# Problems in Binding a Putative Acetyltransferase

The target is a putative acetyltransferase from Bacteroidales.

Target sequence: MIRHFQQQDEAAVIQIWLEASAIAHSFIPRSYWESKIPDMRNKYLPQSQTLIHEDEHTNEVTGFISLINNYIAALFVPPDRQGQGIGQTLMAHVKQQHPELELNVYAENTQALAFYKRQGFTVTREQTDEQTGRQEFTMKYQRGA

Starting binder design: QQTLDEAIEELERLMTPEEFREFERLLRRNFRGEGESVRLRPSAEPASVTRKPEKLGPGTFRVTLTIRFGGYELTITFTIEFPRP

The predicted pose of the binder on its target:
């Protein structure tokens, strides 16, 4: 079940984001992601529109997607819940609401890159992320393209 | 340009204690930090929270946040840079 973020979800969302980021971005130290926890709480979540995927039987938060306008700022599923189509379910929901979507992904995050390509995103630009020094792609999705 | 702290102090003087507590709760839910630009003015508009993000580059946005409550409008402009998902 997909629902809107509520303040009580904050801790679960931050924990999912940290654990999933540390694994997906192993080429960047975990301490970098830990240093962003205050920003996640105080800047990113308050300024984003966040949707929650929830297990209907346990009420566990099992994933989330955050947007600012048509930009996907975050899409994360807990590591122990990956491979169950939760990411695709969240993506399908936002595709219904947004004819165009955009994101940035590190080139070294090959799993996420493959996922976004399967979701119909194409690479439109390559640059260096100034914060981490790592290569990244801008990817775009357009409905009916 | 006034600081966010100065604007909050002014609102505390202008509002009833009940109004100020609700305004502060609304502000804390929607913004934490100093802001690059802050403006406070009277407003007859209904209570609302609006955001106008402007893309500056990959994952980087300038946001204009407007909070209307209790006969006043507080506008805060700030920049956010999202980490990559």
């Amino acid at each position: 079940m997909i629902r809107h973020f509520q303040q009580q979800d904050e801790a679960a969302v931050i924990q999912i984001w940290l654990e999933a980021s540390a694994i997906a971005h192993s080429f960047i130290p975990r301490s970098y992601w830990e240093s962003k926890i205050p920003d996640m709480r105080n800047k990113y979540l308050p300024q984003s529109q966040t949707l929650i995927h929830e297990d209907e039987h346990t009420n566990e938060v099992t994933g989330f997607i955050s947007l600012i306008n048509n930009y996907i700022a975050a899409l994360f599923v807990p590591p122990d819940r990956q491979g169950q189509g939760i990411g695709q379910t969240l993506m399908a929901h936002v595709k219904q609401q947004h004819p165009e979507l955009e994101l940035n992904v590190y080139a070294e995050n090959t799993q996420a890159l493959a996922f976004y390509k399967r979701q119909g995103f194409t690479v439109t630009r390559e640059q260096t992320d100034e914060q981490t020094g790592r290569q990244e792609f801008t990817m775009k999705y357009q409905r009916g393209a | 340009q006034q600081t966010l702290d100065e604007a909050i102090e002014e609102l505390e003087r202008l509002m009833t204690p009940e109004e100020f507590r609700e305004f502060e709760r609304l502000l804390r839910r929607n913004f934490r930090g100093e802001g690059e630009s802050v403006r406070l003015r009277p407003s007859a508009e209904p209570a609302s929270v609006t955001r106008k993000p402007e893309k500056l580059g990959p994952g980087t946005f300038r946001v204009t946040l407007t909070i209307r409550f209790g006969g006043y409008e507080l506008t805060i402009t700030f920049t956010i840079e999202f980490p990559r998902p």

Every structure and every verdict on binding below is computed by a prediction model; none is measured in an assay.

## Mutant 1

Problem. The starting design is the current lead. Two loop swaps are made together: F31→Q and G59→S. F31 only grazes the target's Q47, and G59 lightly meets the target's Y71 and N104. Predict the direction in which the pair shifts affinity for the target.

Solution. Downward; predicted affinity drops by a large margin, and the lead stays. The model no longer places the complex reliably, so there are no new contacts to read. One possible reason is that glycine gives a loop flexibility that serine restricts.

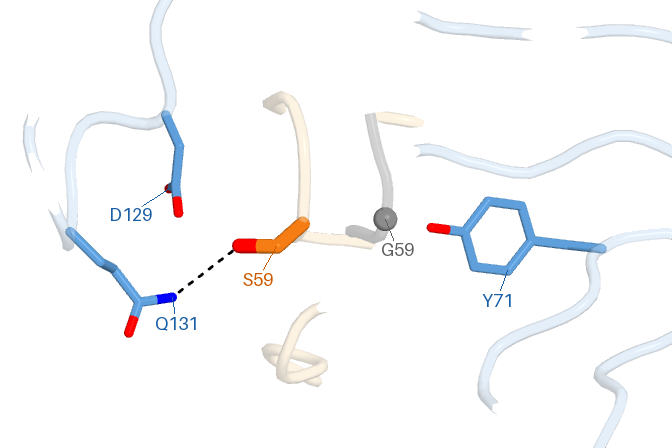
G59→S near the target's Y71, D129 and Q131, with the old side chain gray, the new one orange and the target's residues blue. Dashes in these pictures mark polar contacts in a single prediction; a bond that most other predictions lack is treated as absent in the text.

## Mutant 2

Problem. Three swaps are made to the same lead: F31→L, R51→D in strand 2, and P58→K in a loop. F31 grazes Q47, R51 hydrogen-bonds to Q47 and to the backbone of P46, and P58 rests against Q127. Give a verdict on the trio: tighter, looser, or same binding?

Solution. Looser, by a wide margin in the prediction; the lead stays. Again the modelled pose is unreliable. Leucine, like glutamine in mutant 1, lacks the aromatic ring of F31, which may matter, but the swaps at 51 and 58 could equally be to blame.

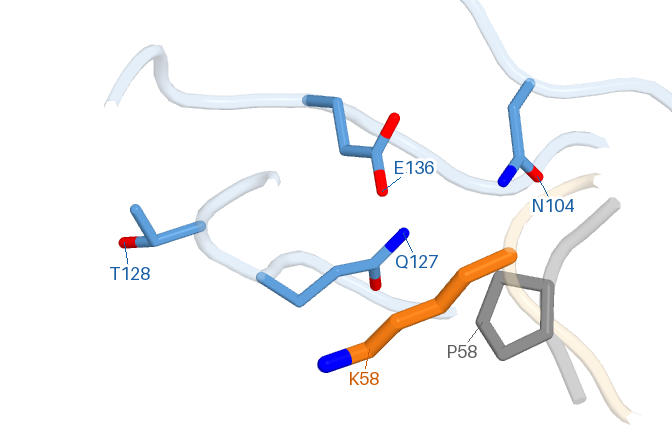
P58→K near the target's N104, Q127, T128 and E136.

## Mutant 3

Problem. The swaps are R51→I, E81→P in strand 4, and R84→Y in the loop near the binder's end. R51 bonds as before. E81 hydrogen-bonds through its backbone to Y44 and through its side chain to Q131, though it sits near the like-charged D129. R84 forms salt bridges with D129 and E136 and packs against N104, Y106 and E136. Is this trio likely to be harmful to binding?

Solution. Yes, likely very harmful; the lead stays. No dependable pose emerges. Tyrosine carries no positive charge to answer D129 and E136, a plausible part of the loss, though the three swaps cannot be separated.

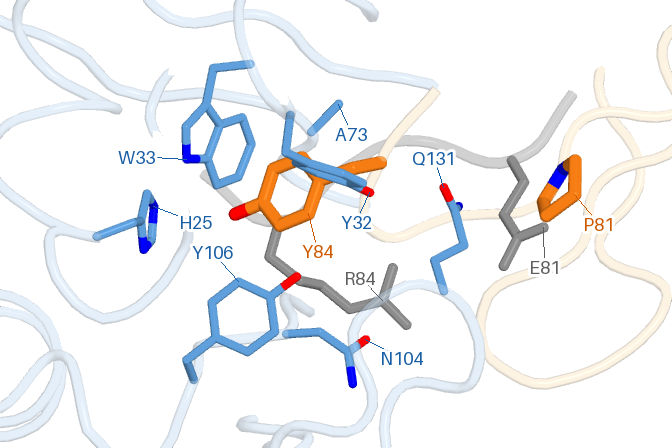
E81→P and R84→Y, laid onto the earlier design's pose, near the target's H25, Y32, W33, A73, N104, Y106 and Q131.

## Mutant 4

Problem. The swaps are F78→N in strand 4, E81→D and R84→H. F78 packs on Q47, while E81 and R84 make the contacts described in mutant 3. If you have time, could you check for me whether this trio gives the target a stronger partner than the current lead?

Solution. No, a much weaker one is predicted, and the lead stays. The model cannot settle on a pose. Histidine is mostly neutral at ordinary pH, so it probably answers the acidic D129 and E136 poorly; the other two swaps may contribute.

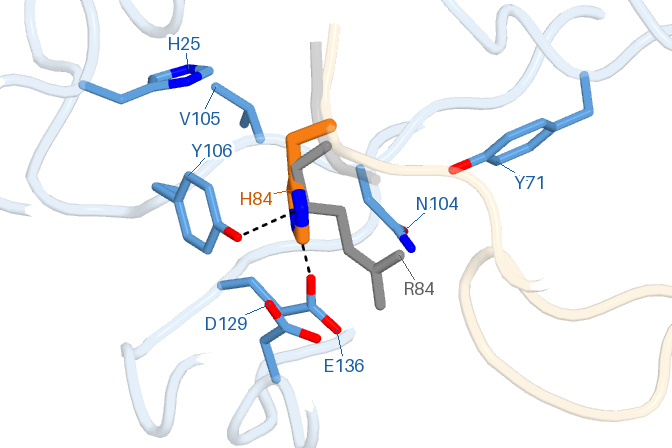
R84→H near the target's H25, Y71, N104, V105, Y106, D129 and E136.

## Mutant 5

Problem. The swaps are F78→R and P85→Q, the latter at the binder's last residue. F78 packs on Q47. P85 hydrogen-bonds through its backbone to H25 and packs on A73, A74 and F76. Could I trouble you to assess whether this pair turns the binder into a better or a worse binder?

Solution. A better binder, by prediction; both swaps are carried forward. R78 now bonds to the backbone of N42 and packs on K43. Q85 pairs backbone to backbone with N104 and Y106, while its side chain bonds to Y116 and to the backbones of I72 and L75. Glutamine's polar side chain plausibly suits these exposed partners, but the pair shares the credit.

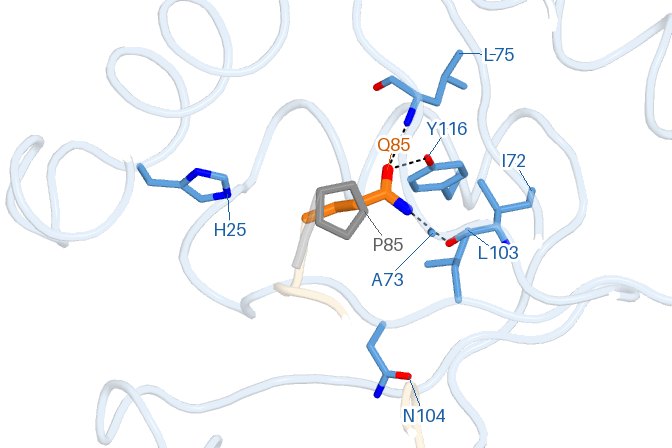
P85→Q near the target's H25, I72, A73, L75, L103, N104 and Y116.

## Mutant 6

Problem. The swaps are R51→L, R84→K and Q85→I. In the current lead R51 bonds to Q47 and packs on it, R84 has its salt bridge with E136, and Q85 makes the bonds just described. Predict the direction in which the trio shifts affinity.

Solution. Neither direction; predicted affinity is about unchanged, and the lead stays. L51 still packs on Q47 without the hydrogen bond. K84 keeps the positive charge and bridges both D129 and E136. I85 loses the side-chain bonds but keeps the backbone pairing with N104 and Y106, which may be why little is lost.

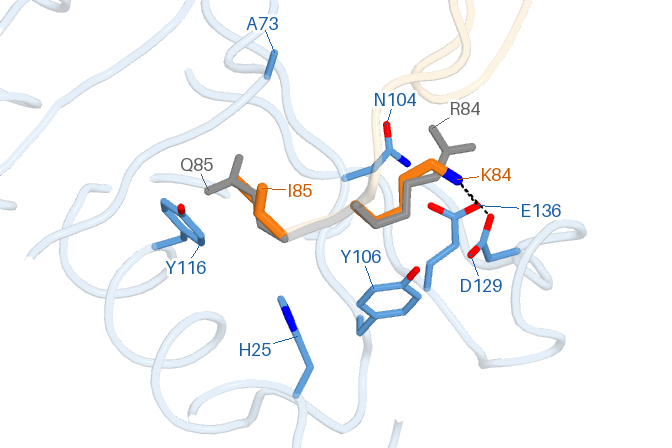
R84→K and Q85→I near the target's H25, A73, N104, Y106, Y116, D129 and E136.

## Mutant 7

Problem. The swaps are R28→W and R29→Q in helix 2, and L65→T in strand 3. None of the old residues has a steady contact with the target. Give a verdict on the trio: tighter, looser, or same binding?

Solution. Tighter, the model predicts, and all three swaps join the lead. T65 gains a hydrogen bond to Q47, W28 brushes Q7, and Q29 brushes P46. Threonine's hydroxyl can bond where leucine's side chain cannot, a likely help, though the helix swaps may also count.

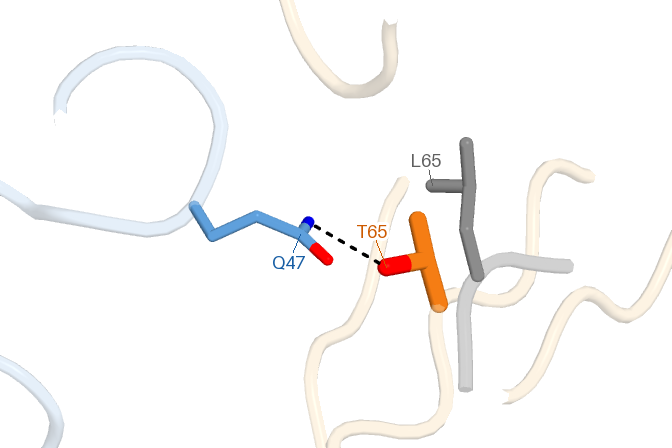
L65→T near the target's Q47.

## Mutant 8

Problem. The swaps are G59→H, F82→V and Q85→V, all in loops. G59 only skims Y71 and N104. F82 packs on Y44, I68, Y71 and A73. Q85 holds its backbone pairing and side-chain bonds. Is this trio likely to be harmful to binding?

Solution. Yes, likely very harmful; the lead stays. H59 does gain bonds to N104 and E136. But V82, smaller than phenylalanine, reaches only Y71 and A73, and V85 loses the pairing with N104 and Y106, bonding to H25 instead. Those losses probably outweigh the gain.

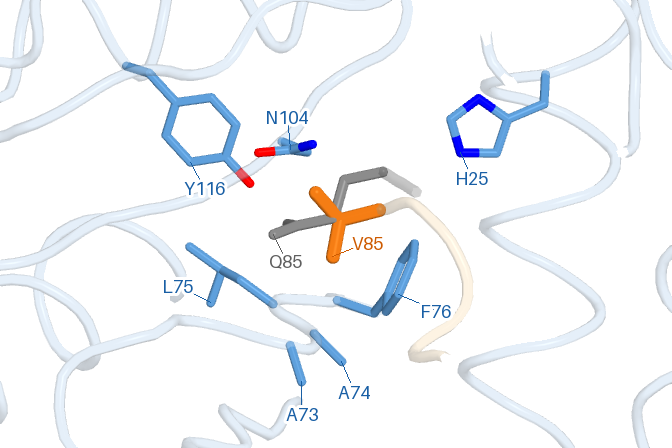
Q85→V near the target's H25, A73, A74, L75, F76, N104 and Y116.

## Mutant 9

Problem. The swaps are R51→K, F61→L in strand 3, and I80→V in strand 4. R51 bonds to the backbone of P46 and packs on Q47, F61 packs on I68 and Y71, and I80 packs on Y44 and Q47. If you have time, could you check for me whether this trio gives the target a stronger partner than the current lead?

Solution. Yes, a stronger partner is predicted, and all three swaps are kept. K51 and L61 repeat the old contacts, and V80 keeps only Y44. Each swap preserves the character of the side chain, which explains tolerance better than improvement; the contacts leave the gain largely unexplained.

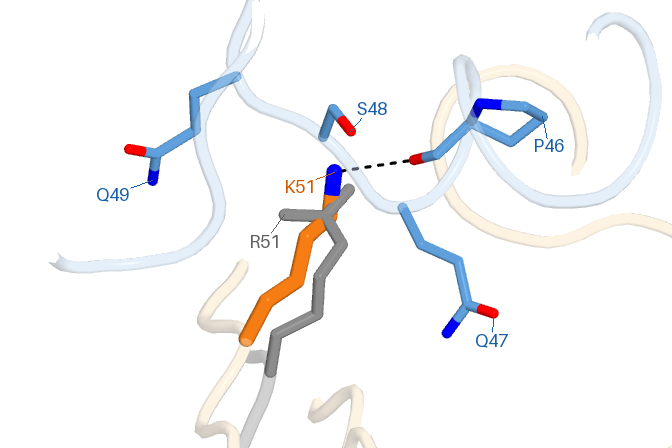
R51→K near the target's P46, Q47, S48 and Q49.

## Mutant 10

Problem. Two strand 2 swaps are made: E54→V and K55→E. E54 touches nothing on the target; K55 forms a salt bridge with E102. Could I trouble you to assess whether this pair turns the lead into a better or a worse binder?

Solution. Neither; it is predicted to stay comparable, and the lead stands. V54 still touches nothing, and E55 now puts like charge beside E102. The salt bridge may be worth little here, perhaps because water screens exposed charges.

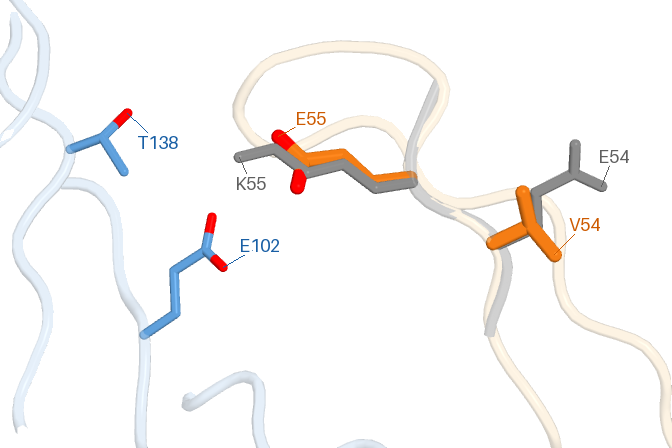
E54→V and K55→E near the target's E102 and T138.

## Mutant 11

Problem. The swaps are E45→R in a loop and T60→V in strand 3. Neither old residue has a steady contact with the target. Predict the direction in which the pair shifts affinity.

Solution. Neither direction; predicted affinity is about unchanged, and the lead stays. R45 and V60 make no steady contacts either, which probably accounts for the result.

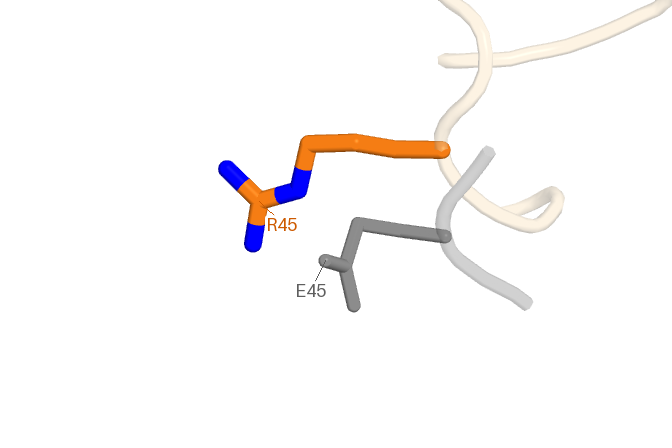
E45→R, with no target residue close enough to be drawn.

## Mutant 12

Problem. The swaps are K55→E, R68→F in strand 3, and E81→D. K55 bridges E102, R68 touches nothing, and E81 bonds to Y44 through its backbone and to Q131 through its side chain. Give a verdict on the trio: tighter, looser, or same binding?

Solution. About the same, by prediction; the lead stays. D81 keeps both bonds, F68 finds no partner, and E55 again faces E102. Aspartate is shorter than glutamate but keeps its charge, which likely makes the swap mild.

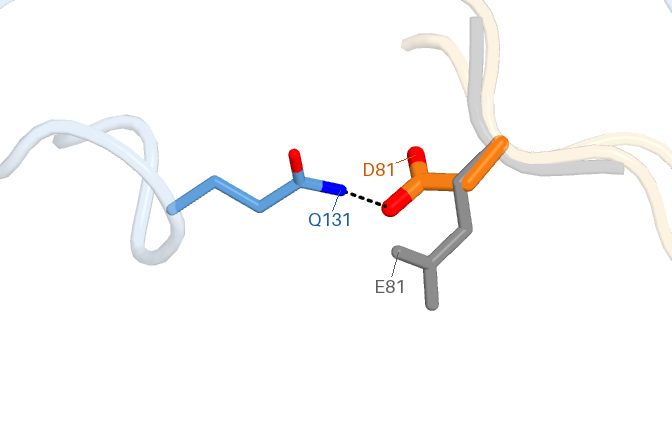
E81→D near the target's Q131.

## Mutant 13

Problem. The swaps are E81→R, P83→E and R84→V. E81 bonds to Y44 and Q131, P83 packs on Y44, and R84 bridges D129 and E136 while packing on them, N104 and Y106. Is this trio likely to be harmful to binding?

Solution. Yes, likely very harmful; the lead stays. No trustworthy pose remains. Valine cannot replace the positive charge facing D129 and E136, a probable contributor alongside the charge changes at 81 and 83.

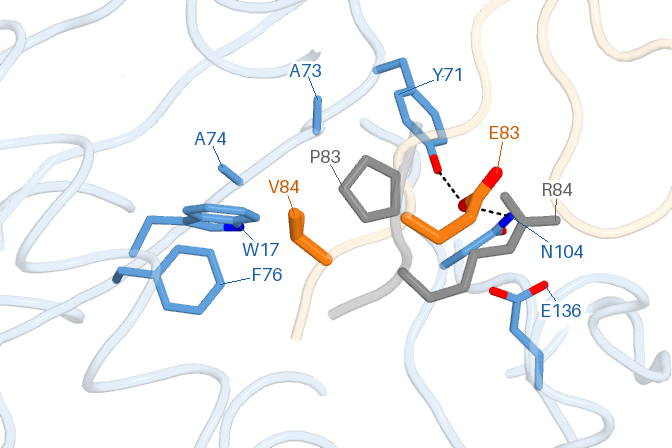
P83→E and R84→V near the target's W17, Y71, A73, A74, F76, N104 and E136.

## Mutant 14

Problem. The swaps are K51→P in strand 2 and R78→A in strand 4. K51 bonds to the backbone of P46 and packs on Q47; R78 now hydrogen-bonds to Q47. If you have time, could you check for me whether this pair gives the target a stronger partner than the current lead?

Solution. No, a much weaker one is predicted, and the lead stays. P51 loses steady contact, A78 barely reaches Q47, and R32 elsewhere drops its bond to Q7. Rigid proline fits poorly in a strand, so it may disturb more than its own contacts.

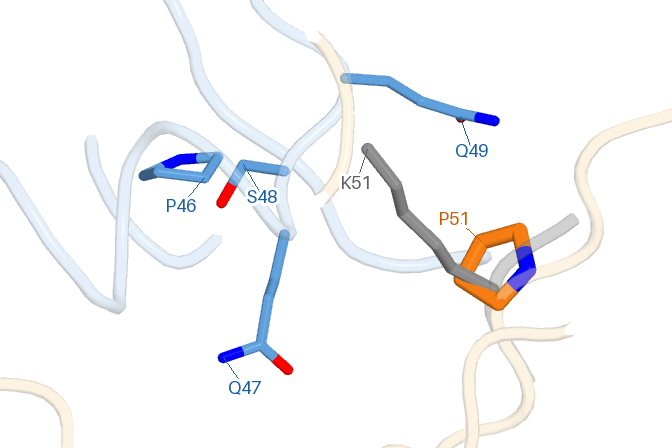
K51→P near the target's P46, Q47, S48 and Q49.

## Mutant 15

Problem. The swaps are W28→R, V80→I and Q85→P, each restoring a residue from the starting design. W28 brushes Q7, V80 packs on Y44, and Q85 holds its backbone pairing and side-chain bonds. Could I trouble you to assess whether this trio makes a better or a worse binder?

Solution. A worse binder, by a large predicted margin; the lead stays. The pose is not reliable. Proline lacks the backbone N–H of other residues, so it may not sustain the pairing with N104 and Y106. Why the fall is so steep remains unclear, since all three residues occur in the starting design.

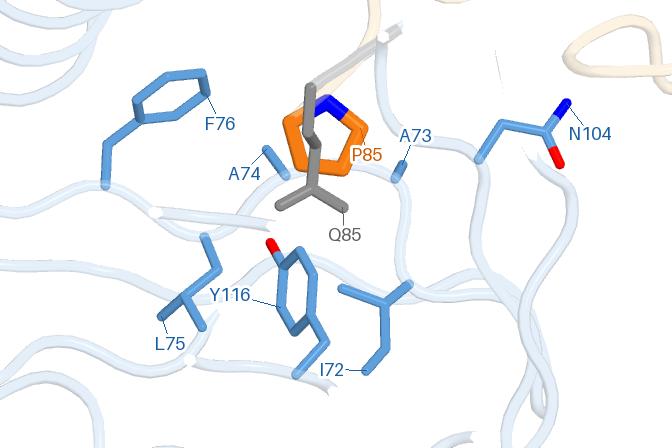
Q85→P near the target's I72, A73, A74, L75, F76, N104 and Y116.

## Mutant 16

Problem. The swaps are K55→E and E81→D. K55 bridges E102, and E81 bonds to Y44 and Q131. Predict the direction in which the pair shifts affinity.

Solution. Neither direction; predicted affinity is about unchanged, and the lead stays. E55 faces E102 with like charge. D81 keeps its backbone bond to Y44 but loses Q131, perhaps because its side chain is shorter. Neither loss appears costly.

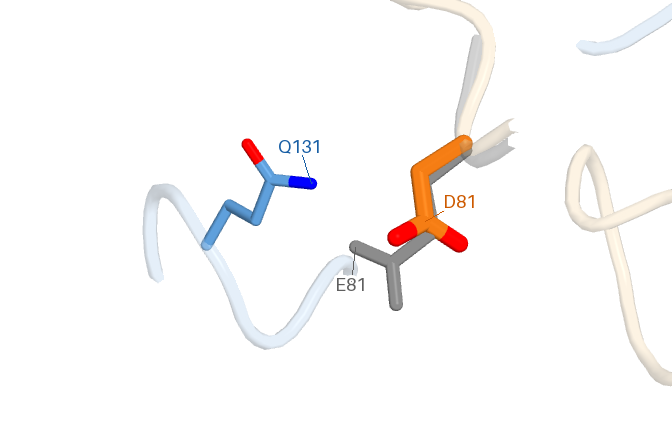
E81→D near the target's Q131.

## The Best Design

The lead from mutant 9 is the overall best, predicted to be far better than the starting design. It carries R28→W, R29→Q, R51→K, F61→L, L65→T, F78→R, I80→V and P85→Q.

Final sequence: QQTLDEAIEELERLMTPEEFREFERLLWQNFRGEGESVRLRPSAEPASVTKKPEKLGPGTLRVTTTIRFGGYELTITRTVEFPRQ

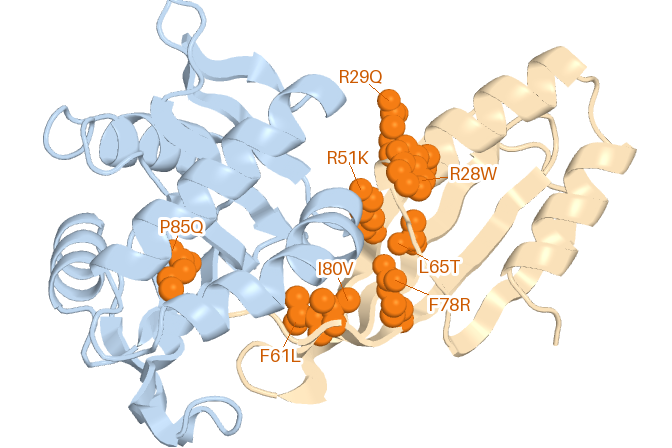
The whole final complex, with the target pale blue, the binder pale orange, and the side chains that differ from the start shown as orange spheres.

## What This Target Wants from a Binder

The predictions favor a positive charge at binder position 84, facing the target's D129 and E136. Arginine serves, and lysine held level in mixed company; tyrosine, histidine and valine appear only in mutants that fall far behind. At 85, they favor a residue that pairs through its backbone with N104 and Y106. Glutamine and isoleucine do so, while valine and proline are best avoided.

Position 82 favors a large hydrophobic side chain against Y44, I68, Y71 and A73, and 61 accepts leucine or phenylalanine beside I68 and Y71. Around P46 and Q47, lysine or arginine suits 51, arginine suits 78 and threonine suits 65. Leucine at 51 seems tolerable, but aspartate, isoleucine and proline there all accompany large losses, as do asparagine and alanine at 78.

It seems prudent to leave F31 and G59 alone, and to avoid proline or arginine at 81, where aspartate passes. Position 55 tolerates either charge, and 45, 54, 60 and 68, which lack steady contacts, look free to vary. Because the swaps were always tested in groups, each of these lessons is a lean rather than a proof.